# Recognition of a bacterial TUDOR domain-containing protein by an antibody Fv

A surface of mixed charges is hard to recognize, because each polar group pulled out of water needs a suitable new partner. The site on the bacterial hypervirulence associated protein TUDOR domain-containing protein posed this problem, with acidic residues, lysines and a few nonpolar side chains spread mostly over strands and loops.

Target sequence: MAKTFSKGDDVKWNWGNGQAEATVKEVHTERVERQIDGKTKTRNGSEDNPAYVLEQSDGQTVLKLHSELMPDD

Starting Fv: VH: QVQLVQSGAEVKKPGSSVKVSCKASGYTFTDHAISWVRQAPGQGLEWIGGIYPKYDYANYNAKFQGRVTITVDKSTTTAYMELSSLRSEDTAVYFCARRLRFTGRKAMDVWGQGTTVTVSS VL: DIQMTQSPSSLSASVGDRVTITCKASQSVNKLVAWYQQKPGKAPKFLIYAASTRASGVPDRFSGSGSGTDFTLTISSLQPEDFATYFCQQTDKRPSTFGQGTKLEIK

A model of the two together, with the target as the first chain:
């Protein structure tokens, strides 16, 4: 079982030709749903692959599964 | 009290390697990333890379990719930075620093005392 | 990489003076700037993060402001222990980058 990120951890993922970064706000081991840019976004979290509600430095909310993320630093 | 204590000064020849240690105490070692920063004489600060001990996961400044390895030993709560293929421009004071959590992102709230590395022929 | 341009590079001031040090980022770093104080032969000391939040134990005379690309550190009434070099750091994007420093000297 991969170690779960905690609220306040910094994370990153590959995006385009670089990497995007965010901070963990919420950890969910179940389905999570949020309105992002006027669209409903979902991720189906589980104990083996949690879903995270992330916040980017401009305040934007992002949903990601554990499998999509790497630790930042 | 939170403390980072670094290994002593090193004098090295070009082409060799140096490994600096950073012993952490006074907090849960796995809760904070450790960053490495250097300062050449009379110059500013430059981020080298960092490691998050909980994940044993290191990130590097692309400038140093391929020459630097950052590791941790959780049993001794010690971080290490090894820089290889040393050049005279690598002469600097090398600091480890603890990353702030929750807010501030890459800010560094506690610093080691620094390790002077001198590279001369 | 994001360049942090700090100014002035040095200044002379007297005890009791108000001083302002500025830091400009080459692109937006939101509010994610930290400030550090460094005395000769010592490690940097953490002063401010998130542009304006003082670290624990930092005196009220130190304040920070800014957002986007333009940031300031203000010392409202200099004390003898404040003569040092000051650095800003953008803490938003990897690699994290620092200003070149501002040396604050006694007049």
């Amino acid at each position: 079982m991969a170690k779960t990120f905690s609220k306040g951890d910094d994370v990153k993922w590959n995006w385009g030709n670089g990497q995007a970064e965010a901070t963990v706000k919420e950890v969910h081991t179940e389905r999570v749903e949020r309105q992002i840019d006027g669209k409903t976004k979902t991720r189906n979290g589980s104990e083996d692959n949690p879903a995270y509600v992330l916040e980017q430095s401009d305040g934007q909310t992002v949903l990601k599964l554990h499998s999509e993320l790497m630790p930042d630093d | 009290q939170v403390q980072l204590v670094q290994s002593g000064a090193e004098v090295k020849k070009p082409g060799s390697s140096v490994k600096v240690s950073c012993k952490a105490s006074g907090y849960t070692f796995t809760d904070h990333a450790i960053s490495w920063v250097r300062q050449a004489p009379g110059q500013g600060l430059e981020w080298i890379g960092g490691i998050y001990p909980k994940y044993d996961y290191a990130n590097y400044n692309a400038k140093f990719q391929g020459r630097v390895t950052i590791t941790v030993d959780k049993s001794t709560t010690t971080a290490y930075m090894e820089l290889s293929s040393l050049r005279s421009e690598d002469t600097a004071v090398y600091f480890c620093a603890r990353r702030l959590r929750f807010t501030g992102r890459k800010a560094m709230d506690v610093w080691g005392q620094g390790t002077t590395v001198t590279v001369s022929s | 990489d994001i360049q942090m341009t700090q100014s002035p590079s040095s200044l002379s001031a007297s005890v009791g003076d108000r001083v302002t040090i500025t830091c400009k980022a080459s692109q937006s770093v939101n509010k994610l700037v930290a400030w550090y104080q460094q005395k000769p032969g010592k490690a940097p000391k953490f002063l401010i993060y998130a542009a304006s939040t003082r670290a624990s134990g930092v005196p009220d005379r130190f304040s920070g402001s800014g957002s986007g690309t333009d940031f300031t550190l203000t010392i409202s009434s200099l004390q003898p222990e404040d003569f040092a070099t000051y650095f800003c750091q953008q803490t938003d994007k990897r690699p994290s980058t620092f200003g070149q420093g501002t040396k604050l000297e006694i007049k």

All structures and binding effects described here were computed, and none was measured. HC and LC mark the binder's heavy and light chains, each numbered sequentially. Every variant was made from the best design so far, the incumbent, and compared with it.

## HC K to Y at position 54, LC D to L at position 92

This pair of changes was expected to weaken the complex greatly. HC K54 had rested against target K3 and hydrogen-bonded to S6 and the T4 backbone, while LC D92 had hydrogen-bonded to target S57. The variant could not be placed reliably. Lost polar pairing was a plausible cause, but neither change was isolated.

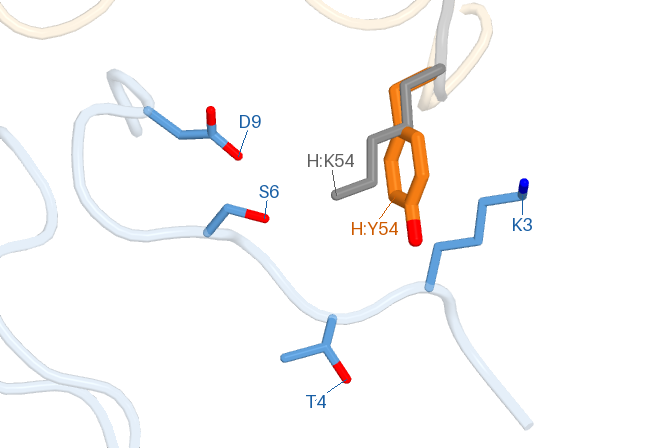
HC K to Y at position 54, overlaid on the incumbent's pose, with the old side chain gray, the new one orange and target K3, T4, S6 and D9 blue. In every panel, a dashed line is a polar contact in that particular model; the text follows the consensus of the predictions, so the two can differ.

## HC Y to S at position 55

The predicted effect of serine on binding was strongly unfavorable. HC Y55, in CDR-H2, had lain against target K3, F5 and P71 and hydrogen-bonded to D9 and the T4 backbone. No dependable structure emerged, but serine was probably too small to cover this patch.

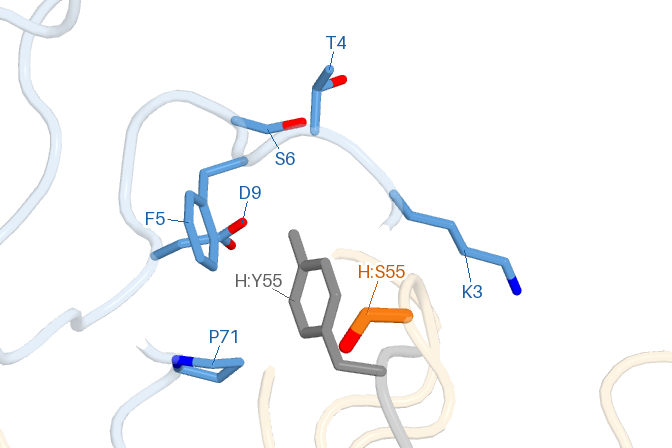
HC Y to S at position 55, beside target K3, F5, D9 and P71.

## HC Y to R at position 55, HC K to R at position 106

When these arginines were modeled, the complex was severely destabilized, and its geometry became uncertain. The ring facing target F5 and P71 was gone, and a broader cation replaced HC K106, which had formed salt bridges to target E21 and D72. Either change could have contributed.

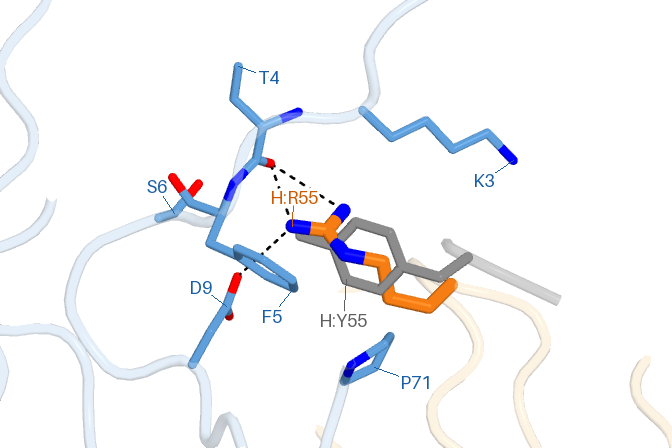
HC Y to R at position 55, beside target K3, F5, D9 and P71.

## HC R to H at position 99

Histidine left the Fv a weaker predicted binder. HC R99, in CDR-H3, had formed salt bridges to target D10 and D73. Shorter and mostly uncharged at neutral pH, histidine probably served these carboxylates poorly, although no reliable pose showed this.

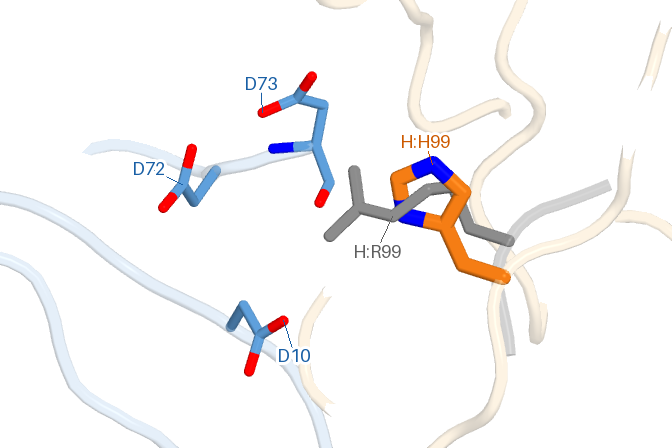
HC R to H at position 99, near target D10, D72 and D73.

## HC R to K at position 99, LC N to Y at position 30

Together, these changes were expected to strengthen the complex. HC K99 kept the salt bridge to target D10 and traded the one to D73 for a backbone hydrogen bond. LC Y30, in CDR-L1, still lay against target S57 and D58 but lacked the asparagine's hydrogen bond.

Elsewhere, HC Y57 gained a hydrogen bond to target K12, and HC R105 gained contacts with target E21 and S57. Hydrogen bonds from HC Y55 to target D9 and from the LC R94 backbone to target E21 disappeared. Credit could not be divided, and both changes passed into the new incumbent.

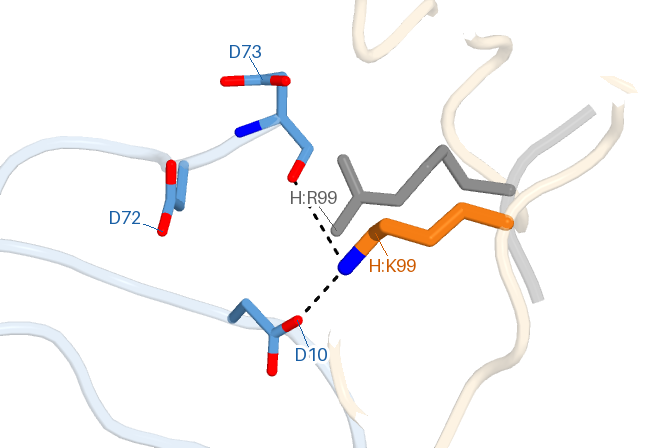
HC R to K at position 99, near target D10, D72 and D73.

## HC Y to Q at position 55

Glutamine was evaluated for its effect on binding, and the prediction was strongly unfavorable. HC Y55 had covered target K3, F5 and P71 while hydrogen-bonding to the K3 and T4 backbone. The new arrangement was unresolved, but the result suggested that a flexible hydrogen-bonding group could not replace a ring.

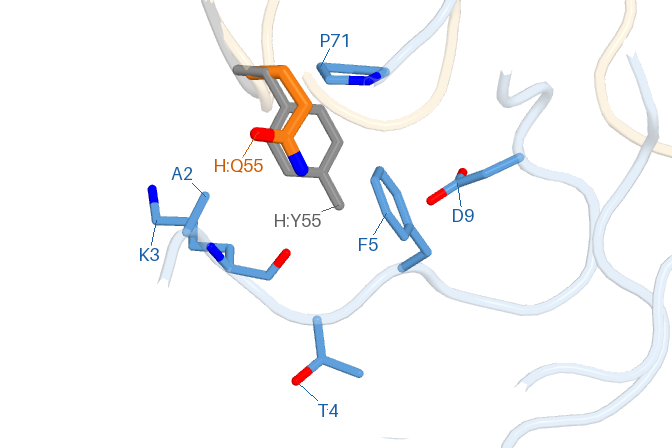
HC Y to Q at position 55, overlaid on the incumbent's pose near target K3, T4, F5 and P71.

## HC A to N at position 33, HC R to N at position 105

With both asparagines, the modeled complex was greatly destabilized and had no trustworthy pose. HC A33 had sat against target D73, and HC R105 had paired with target D10 and E21 and hydrogen-bonded to S57. Crowding at the first position and lost charge at the second were both possible causes.

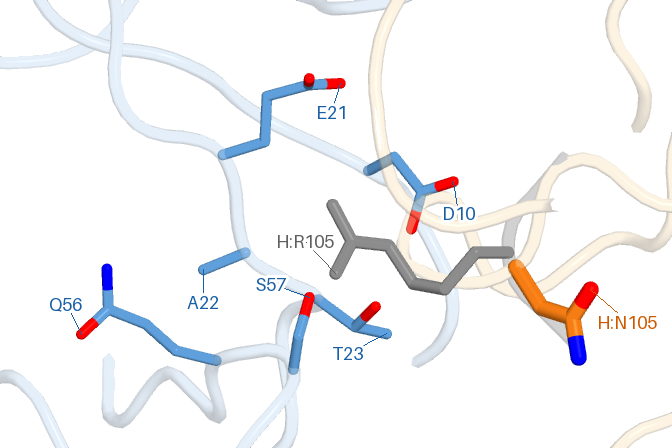
HC R to N at position 105, overlaid on the incumbent's pose near target D10, E21 and S57.

## HC G to R at position 50

This change left a far weaker predicted binder. HC G50 had only grazed target D73. Arginine could not be positioned with confidence, and its bulk may have outweighed any attraction to the nearby acids.

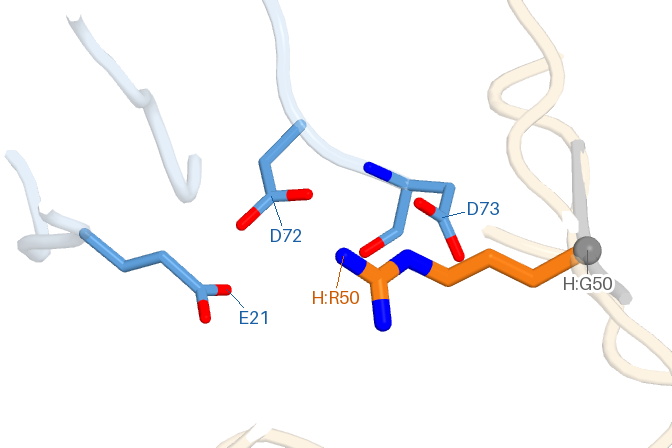
HC G to R at position 50, overlaid on the incumbent's pose near target E21, D72 and D73.

## LC R to D at position 94

This charge reversal was expected to leave the complex about as stable, and the incumbent stayed. LC R94, in CDR-L3, had formed salt bridges to target E21, D72 and D73 while lying near the like charge of K12. Aspartate removed that repulsion but faced the acids instead. The contacts did not explain so mild a result.

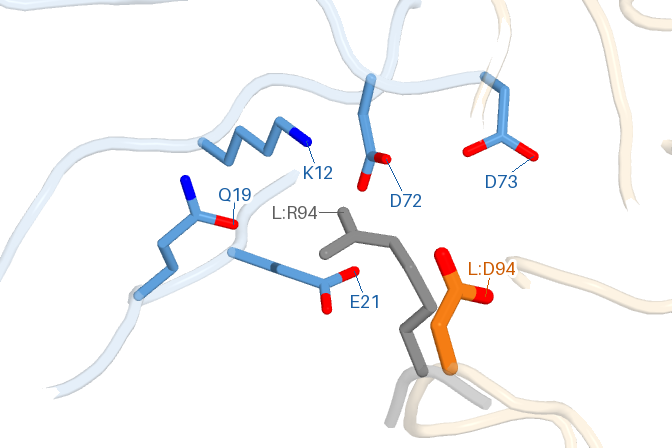
LC R to D at position 94, among target K12, E21, D72 and D73.

## HC Y to F at position 55

The computed verdict on phenylalanine was favorable, and the variant became the incumbent. HC F55 gave up the hydrogen bonds to the target backbone but remained against K3, F5 and P71. Framework residue HC K74 also ceased to lie near the like-charged target K3. The ring appeared to be what mattered, and the hydroxyl may not have repaid the cost of leaving water.

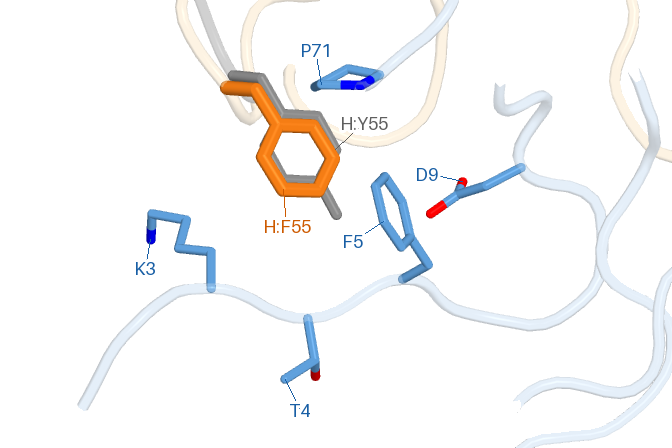
HC Y to F at position 55, beside target K3, T4, F5 and P71.

## HC N to Y at position 59

When tyrosine was modeled here, the complex was sharply destabilized. HC N59 had hydrogen-bonded to target K12 and D73. The ring merely leaned on target D72 and D73, and HC A33 lost contact with the latter. Bulk seemed a poor substitute for a compact polar link between opposite charges.

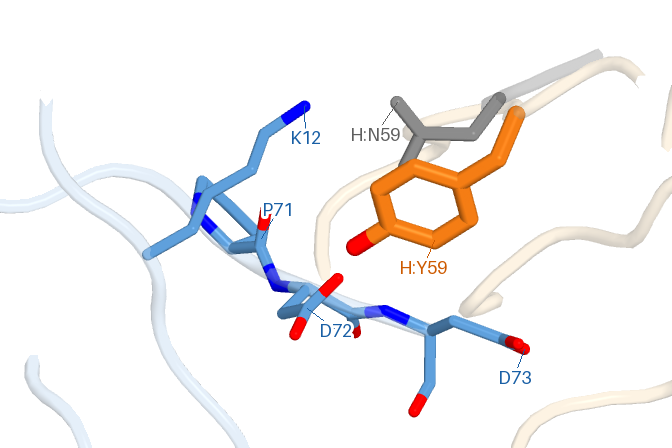
HC N to Y at position 59, near target K12, D72 and D73.

## HC Y to V at position 52

Valine made the Fv a stronger predicted binder and was carried forward. HC Y52 had touched and hydrogen-bonded to target D9, whereas HC V52 settled against target P71 and D73. HC F55 also gained contact with target T4. A closer fit may have outweighed the lost hydrogen bond from HC Y57 to target K12 and the renewed approach of HC K74 to target K3.

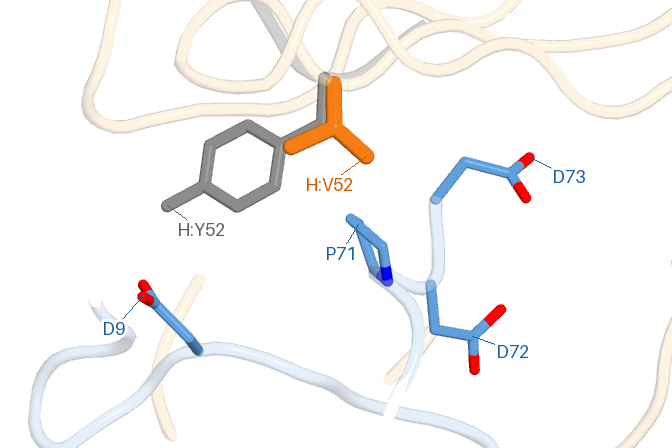
HC Y to V at position 52, near target D9, P71 and D73.

## HC R to L at position 101

Leucine was expected to weaken the complex. HC R101, in CDR-H3, had formed a salt bridge to target D9, hydrogen-bonded to the K7 backbone and lain along G8. Leucine only brushed G8, so the missing polar interactions probably accounted for the decline.

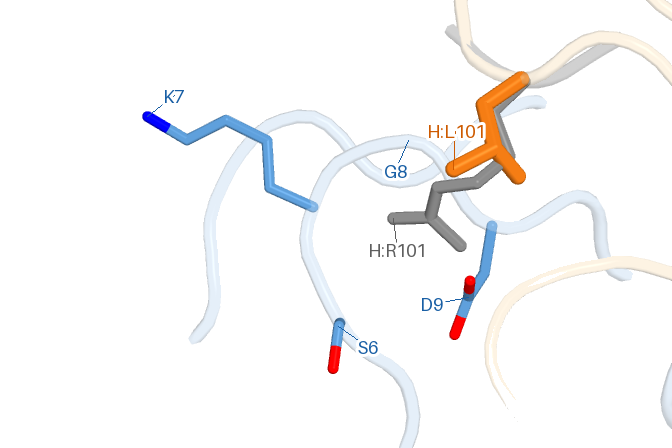
HC R to L at position 101, beside target K7, G8 and D9.

## HC F to I at position 55

The binding prediction for isoleucine was strongly unfavorable. HC F55 had spanned target K3, T4, F5 and P71. Although the variant's pose was uncertain, hydrophobicity alone appeared insufficient, as a branched chain lacks the ring's reach and flat face.

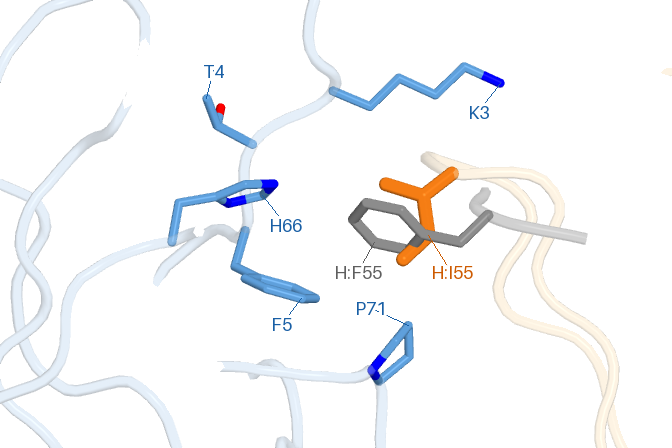
HC F to I at position 55, beside target K3, T4, F5 and P71.

## HC Y to M at position 57

With methionine, the modeled stability was essentially unaffected, and the incumbent was retained. HC Y57 had contacted target K12, M70 and P71, while HC M57 kept only P71. The ring's other contacts apparently added little.

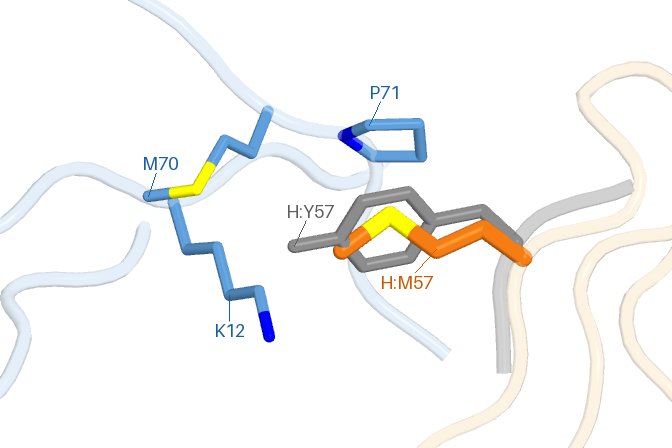
HC Y to M at position 57, near target K12, M70 and P71.

## HC K to S at position 99, LC Y to T at position 30

These changes left a much weaker predicted binder. HC S99 lost the salt bridge to target D10 and scarcely reached D73, whereas LC T30 preserved contact with target S57 and D58. This pointed toward the lost charge, though the paired changes prevented a firm assignment.

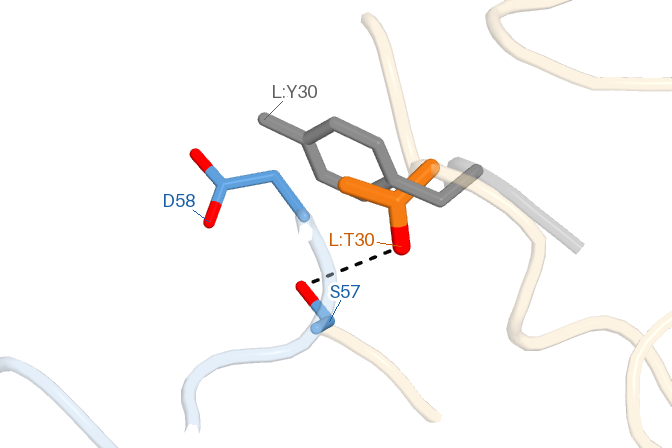
LC Y to T at position 30, beside target S57 and D58.

## The resulting design

The best design carried HC V52, HC F55, HC K99 and LC Y30. It was predicted to bind far better than the start, with a confidently modeled interface.

Final Fv: VH: QVQLVQSGAEVKKPGSSVKVSCKASGYTFTDHAISWVRQAPGQGLEWIGGIVPKFDYANYNAKFQGRVTITVDKSTTTAYMELSSLRSEDTAVYFCARKLRFTGRKAMDVWGQGTTVTVSS VL: DIQMTQSPSSLSASVGDRVTITCKASQSVYKLVAWYQQKPGKAPKFLIYAASTRASGVPDRFSGSGSGTDFTLTISSLQPEDFATYFCQQTDKRPSTFGQGTKLEIK

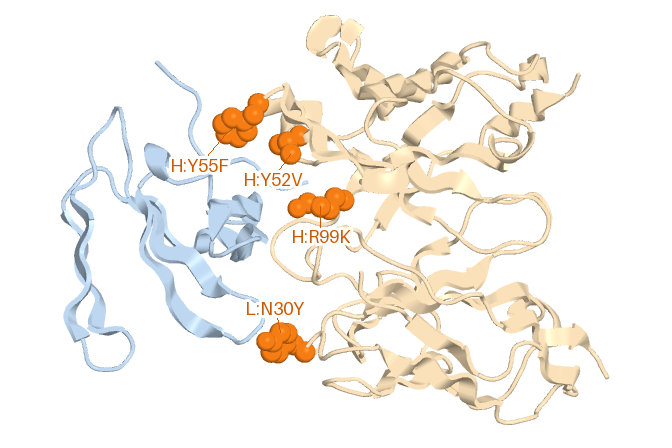
The whole final complex, with the target pale blue, the binder pale orange and side chains that differ from the start as orange spheres.

## What the target asked of a binder

The predictions favored an aromatic ring at HC 55 against target K3, F5 and P71, with phenylalanine ahead of tyrosine. Nearby, they preferred compact valine at HC 52 and a small hydrogen-bonding side chain at HC 59. They also favored cations in CDR-H3, with lysine at HC 99 facing target D10 and arginine at HC 101 facing target D9, although the lysine's advantage appeared only alongside LC Y30. HC K54, R105 and K106 supplied further salt bridges in the final model, but none was varied alone.

HC 57 and LC 94 each tolerated the replacement tried. The predictions argued against nonaromatic residues at HC 55, bulky ones at HC 50 or HC 59, and uncharged ones where CDR-H3 met the target's acids.